The target was a TPM domain-containing protein from Bdellovibrionota.

Target sequence: MRSPKVEGASEEHEPTPILRALRFVAKKSTGEVRVHVSRDRFEKDPMGTALRLFEEFGMTRTTDRNAVLVYLNRATRRFAVIADEGVHRAVGQKYWDGLAANFSEDLRGTHFENAIALLVFSVGTTLAKKFPRD

Starting nanobody, numbered sequentially along the chain: QVQLVESGGGLVQAGGSLRLSCAASGRIVRGFSMGWFRQAPGKEREFVAVVYSSDGSTDYAHSVKGRFTISRDNAKNTVYLQMNSLKPEDTAVYYCAVMGLFSPRSTEPYWGQGTQVTVSS

Predicted complex (target, then binder):
């Protein structure tokens, strides 16, 4: 079991909305969620970067293939989400369509950090249902 | 540097067949499940088929089950969609995608530019 992580962030000691959502997931689910924040202004392919990070972090190695990476580039303000195939098997594509629509709305209606926290909490609620801890 | 390039679309009469191909650049996608989606004019993009990376198993939308077959050639880093018994309702732009990947600026998985399939009555 791994602790939730917010990498690249400057607020490692205070409970941010994102960190609170990550702690919820770790408490309730065997699935793993990571949030990775980059400030690389020269990055042009956030999806490709997220794929590389997912592999480099070994995130396909969970027993149920149920890890999720949320990638944010603060310099370019671009995002990507990677959910391993176990999550797709459990929820199907319709879940992701709904999640993306809600996230797009949240990005327009609140600060991006809050939108990410809502995304993590939503994914985490689903992971808790599909892959409960104990 | 992941790129997905679809090909094989075209115009075909109802009852006909087409085979779509998706060439993926970059070895990193081999560890991920691949799929096909489609979007008809004025409609939401919908799931068509997936082949899972862990065991090669497949899944299909109800509307295409029994008529479409997804397959994958890992040596060529290519995914195929064999479409048989085509109906006018199958008319759409077909997109190859890396499953479980999406961007907040797009409601879609990570995908290519698409290939048009048109099925005439």
């Amino acid at each position: 079991m791994r602790s939730p992580k917010v990498e690249g962030a400057s607020e490692e000691h205070e409970p941010t909305p994102i960190l609170r959502a990550l702690r919820f997931v770790a408490k309730k689910s065997t699935g793993e969620v990571r949030v990775h924040v980059s400030r690389d202004r020269f990055e042009k392919d956030p999806m490709g970067t997220a794929l590389r990070l997912f592999e480099e972090f070994g995130m396909t190695r969970t027993t149920d293939r149920n890890a999720v990476l949320v990638y944010l580039n603060r310099a370019t303000r671009r995002f990507a989400v990677i959910a391993d195939e176990g999550v797709h098997r459990a929820v199907g594509q319709k879940y992701w369509d709904g999640l993306a629509a809600n996230f797009s709305e949240d990005l327009r209606g609140t600060h991006f950090e809050n939108a990410i926290a809502l995304l993590v909490f939503s994914v985490g609620t689903t992971l808790a249902k599909k892959f409960p801890r104990d | 540097q992941v790129q997905l390039v679809e090909s094989g679309g075209g115009l075909v009469q109802a009852g006909g067949s087409l085979r779509l191909s998706c060439a993926a650049s970059g070895r990193i996608v081999r560890g991920f499940s691949m799929g096909w989606f489609r979007q008809a004019p004025g409609k939401e993009r919908e799931f068509v088929a997936v082949v899972y990376s862990s065991d090669g198993s497949t899944d299909y939308a109800h509307s295409v089950k029994g008529r479409f077959t997804i397959s994958r050639d890992n040596a060529k880093n290519t995914v195929y969609l064999q479409m048989n018994s085509l109906k006018p309702e199958d008319t759409a732009v077909y997109y190859c995608a890396v499953m479980g990947l999406f961007s907040p600026r797009s409601t879609e998985p990570y995908w290519g530019q698409g290939t048009q399939v048109t099925v005439s009555s």

All structures and binding outcomes described here were predicted computationally, and none was measured.

The first mutant, F102I+P104D, altered CDR3, where F102 lay against target V81, W96 and A100, and P104 against target F79. It scored far above the starting design and became the running best. I102 preserved those contacts and a backbone hydrogen bond to V81, while D104 added a salt bridge to target R78 and a hydrogen bond to the F79 backbone. This polar anchoring to a target strand plausibly helped, although neither mutation was tested alone.

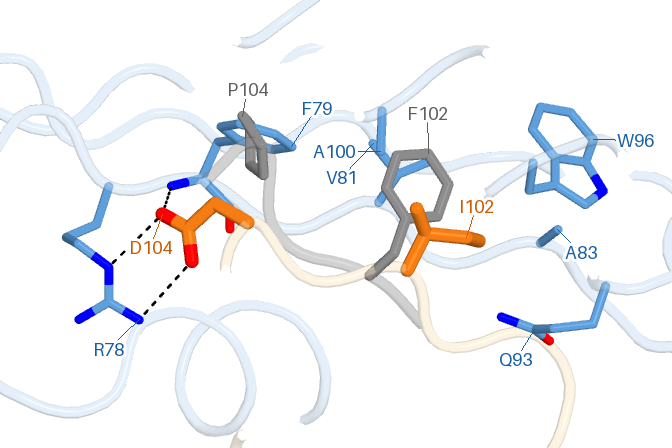
F102I+P104D near target R78, F79, V81 and W96, with old side chains in gray, new ones in orange and target residues in blue. Here and below, any dashes link polar atoms that lie close in one sampled model; the description keeps to bonds found in a majority of the models.

F32V+G100Q replaced a CDR1 phenylalanine that rested on target L51, F54 and I82, and a CDR3 glycine paired backbone to backbone with target A83. The mutant was expected to be a much weaker binder. V32 only grazed L51, while Q100 kept the pairing and pressed against A83, where there may have been little room for a side chain.

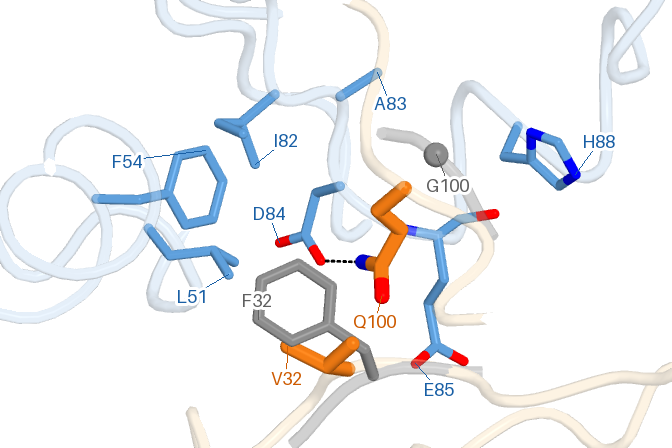
F32V+G100Q with target L51, F54, I82 and A83.

F32W+D104W placed tryptophans at the same hydrophobic patch and at the salt bridge to target R78. It scored far below the running best. W32 retained its packing and gained a hydrogen bond to target E55, but W104 lost both polar links to R78 and F79, the likelier source of the decline.

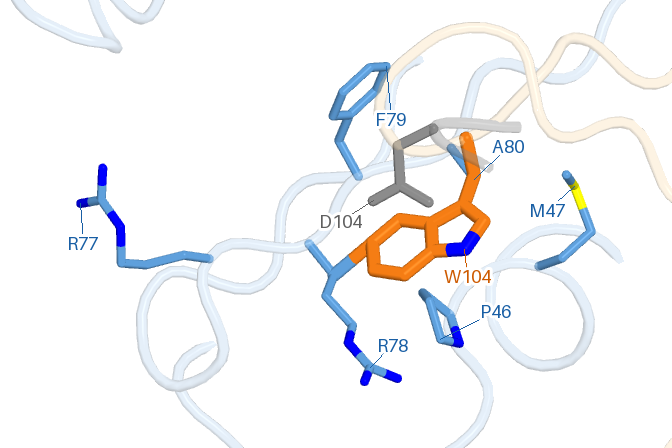
D104W beside target R78 and F79.

In F32V+S53H, the valine substitution accompanied a change to CDR2 S53, which hydrogen-bonded to target E85 through both backbone and side chain. The pair was expected to reduce affinity. V32 again made little contact, and H53 kept only the backbone bond. The decline was smaller than with F32V+G100Q, suggesting that G100Q was the costlier partner.

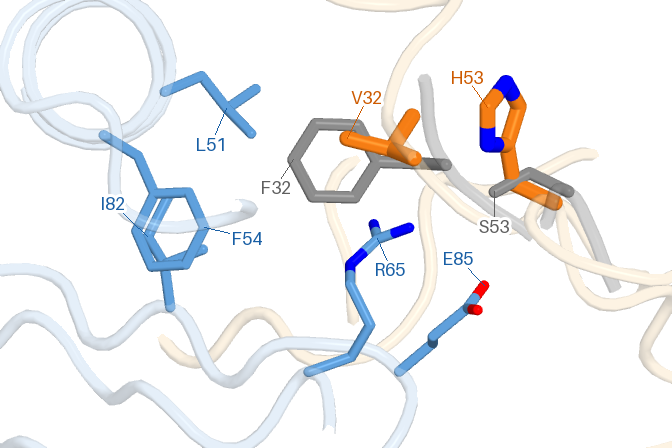
F32V+S53H with target L51, F54, I82 and E85.

Y52F+D104A removed the hydroxyl from a CDR2 tyrosine lying against target E85 and R89, and the carboxylate that engaged target R78 and F79. Predicted affinity fell sharply. F52 packed as before, whereas A104 merely rested on F79, again pointing to the value of the aspartate's polar contacts.

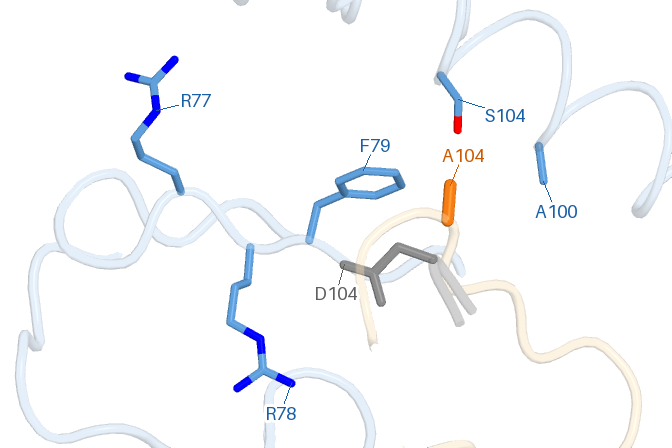
D104A near target R78 and F79.

G31R+S33A changed CDR1, where G31 brushed target R65 and S33 hydrogen-bonded to target E85. The mutant scored above the running best, and both mutations were carried forward. R31 lay against target T60 and formed a backbone hydrogen bond to R65, while A33 engaged E85 through its backbone. The arginine's added reach may have outweighed the loss of side-chain bonds to E85.

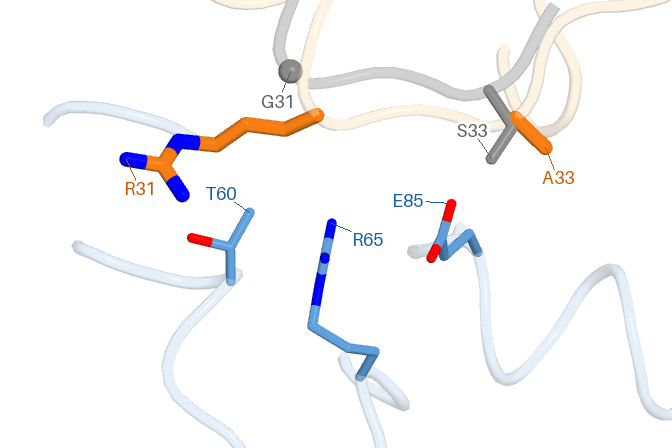
G31R+S33A with target T60, R65 and E85.

D55N+S103I altered the CDR2 aspartate that formed a salt bridge with target R89, and a CDR3 serine in marginal contact with target M47, F79 and A100. A weaker binder was predicted. I103 settled against M47, but the salt bridge disappeared, as did the hydrogen bond from binder S57 to R89. The new hydrophobic contact apparently did not compensate.

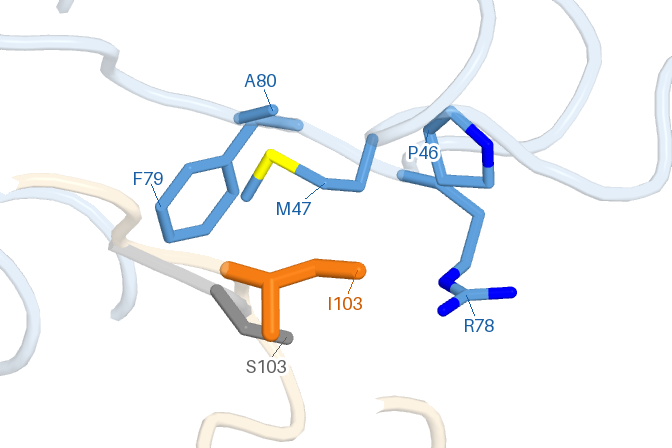
S103I near target M47, F79 and A80.

A33N+G100V enlarged two small residues whose backbones bonded to target E85 and A83, respectively. It scored far below the running best. The complex could not be modelled reliably, so contacts offered no explanation, although crowding at these close approaches was conceivable.

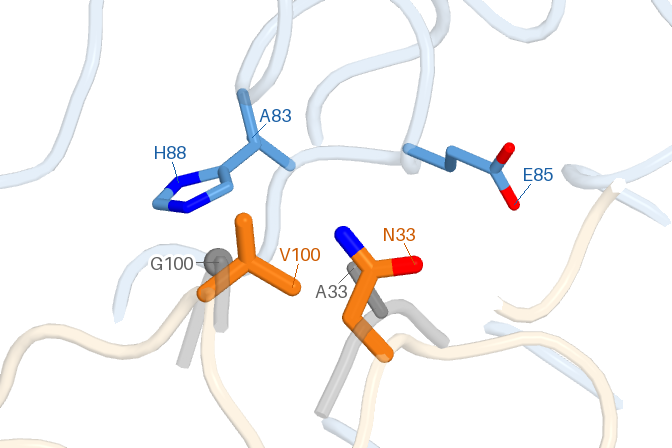
A33N+G100V with target A83, E85 and H88.

R31K+Y52D exchanged the arginine at target T60 and R65, and the tyrosine at target E85 and R89. These mutations were expected to reduce affinity. K31 reproduced the arginine's contacts. D52 gained a salt bridge to R89 but brought negative charge close to E85, and binder S57 lost its bond to R89. Repulsion and the missing aromatic ring probably outweighed the new ion pair.

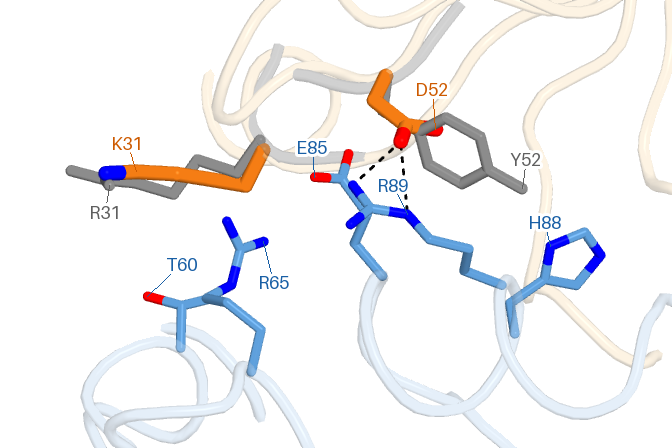
R31K+Y52D with target T60, R65, E85 and R89.

A33P+Y52R changed the same tyrosine along with the alanine whose backbone bonded to target E85. The mutant was expected to be a far weaker binder. The nanobody shifted on the target, and neither new residue held a stable contact. Proline lacks a backbone NH and arginine could repel target R89, so either might have dislodged this region.

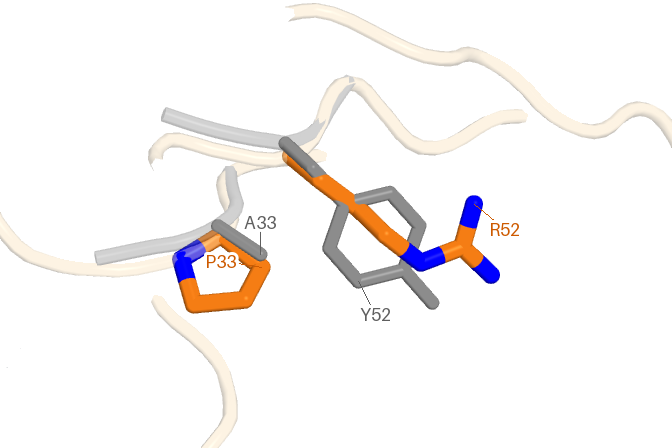
A33P+Y52R, with the previous binder superposed on the new pose.

M99L+I102F replaced the CDR3 methionine lying on target H88 and restored phenylalanine where I102 met target V81 and W96. It scored below the running best. The contacts were unchanged and did not explain the result.

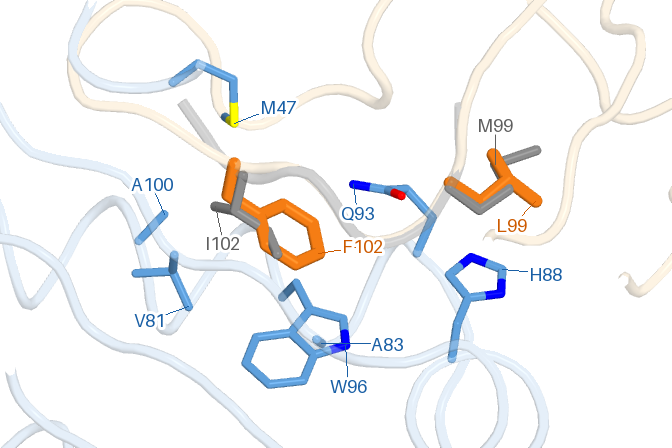
M99L+I102F with target V81, H88 and W96.

F32L+S54K altered the phenylalanine on target L51, F54 and I82, and a CDR2 serine hydrogen-bonded to target E85. The pair was expected to enhance affinity, and the mutant became the running best. L32 made only light contacts, so tight packing there appeared dispensable. K54 kept the backbone bond to E85, lay along target R65 and bonded to the backbone of target T63, while the backbones of binder G100 and L101 gained bonds to target Q93. These additions may together have accounted for the gain.

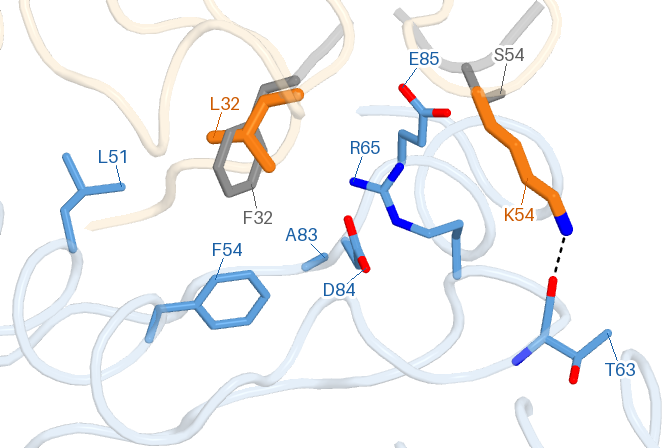
F32L+S54K with target L51, F54, T63, R65 and E85.

D55T+L101R replaced the salt-bridge partner of target R89 and a CDR3 leucine nestled among target M47, L51 and I82. This mutant scored far below the running best. T55 scarcely reached R89, and R101 retained only M47. Losing an ion pair while introducing charge into a hydrophobic patch was probably unfavorable on both counts.

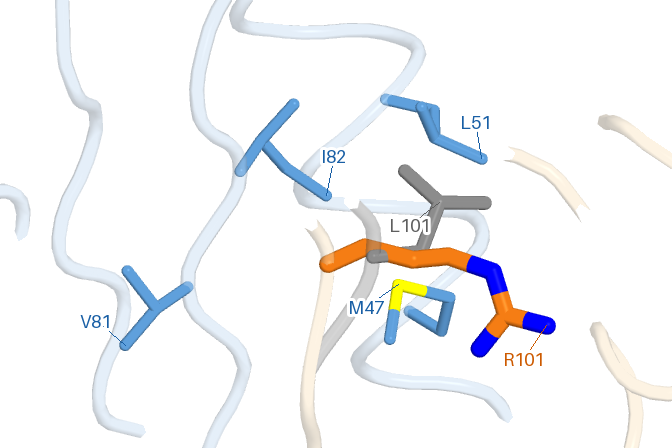
L101R near target M47, L51 and I82.

I28L+I102W changed two isoleucines, one in CDR1 against target L51, F54 and E55, the other against target V81 and W96. It was expected to be a weaker binder. L28 kept the same partners, and W102 additionally reached target F79, A100 and L119. The contacts gave no clear cause, although, as with I102F, an aromatic ring may have fitted less comfortably than isoleucine.

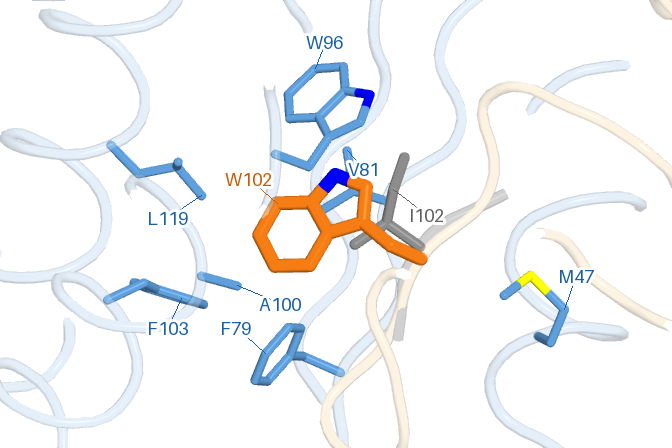
I102W among target F79, V81, W96, A100 and L119.

S103E+P109E introduced acids into CDR3, where S103 skimmed target M47, F79 and A80, and P109 rested on target Q93. The mutant scored below the running best. E103 touched M47 without finding a charged partner, and E109 had no persistent contact. Loss of the proline's packing or rigidity may have contributed.

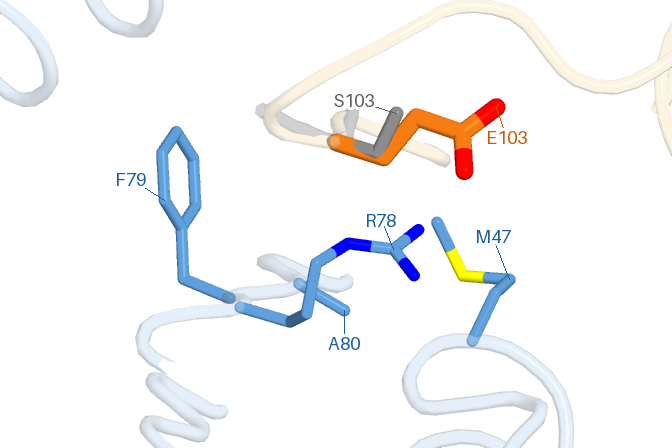
S103E near target M47, F79 and A80.

S57D+G100K replaced the CDR2 serine bonded to target R89 and the glycine whose backbone engaged target A83 and Q93. It was expected to reduce affinity greatly. D57 formed a salt bridge with R89, and K100 kept the A83 pairing while contacting target H88, Q93 and W96. However, binder I28 lost its packing on target L51 and F54, suggesting that accommodating the lysine disturbed the fit elsewhere.

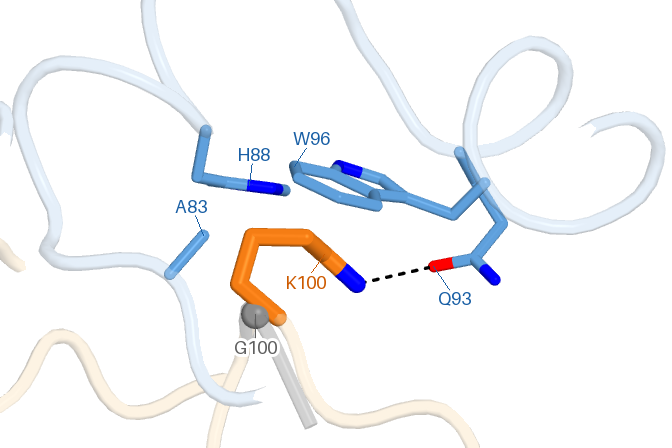
G100K with target A83, H88, Q93 and W96.

The best design overall carried G31R+F32L+S33A+S54K+F102I+P104D. It scored far above the starting nanobody, and its interface was predicted with confidence.

Final sequence: QVQLVESGGGLVQAGGSLRLSCAASGRIVRRLAMGWFRQAPGKEREFVAVVYSKDGSTDYAHSVKGRFTISRDNAKNTVYLQMNSLKPEDTAVYYCAVMGLISDRSTEPYWGQGTQVTVSS

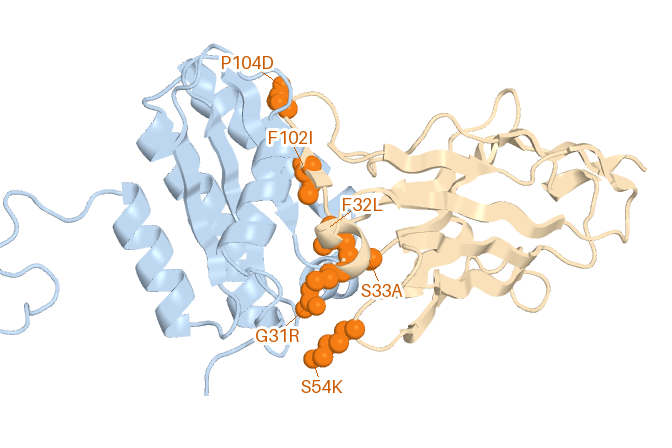
The final complex, with the target in pale blue, the binder in pale orange and side chains that differ from the start as orange spheres.

Because mutations came in pairs, the preferences of individual positions remained inferences. In CDR3, the predictions favored backbone pairing with target F79, V81 and A83, supported by glycine at binder position 100, leucine at 101 for the hydrophobic patch, isoleucine at 102 against target V81 and W96, and aspartate at 104 opposite target R78. In CDR1 and CDR2, they favored long basic side chains at 31 and 54 reaching target T60 and T63, a small residue at 33 beside target E85, and binder Y52, D55 and S57 around target R89. Leucine was acceptable at binder position 32.

The predictions disfavored mutants that added a side chain at binder position 100, removed the acid at 55 or 104, placed charge at 52 or 101, or returned an aromatic ring to 102. Additional contacts from a larger side chain did not reliably bring stronger predicted binding.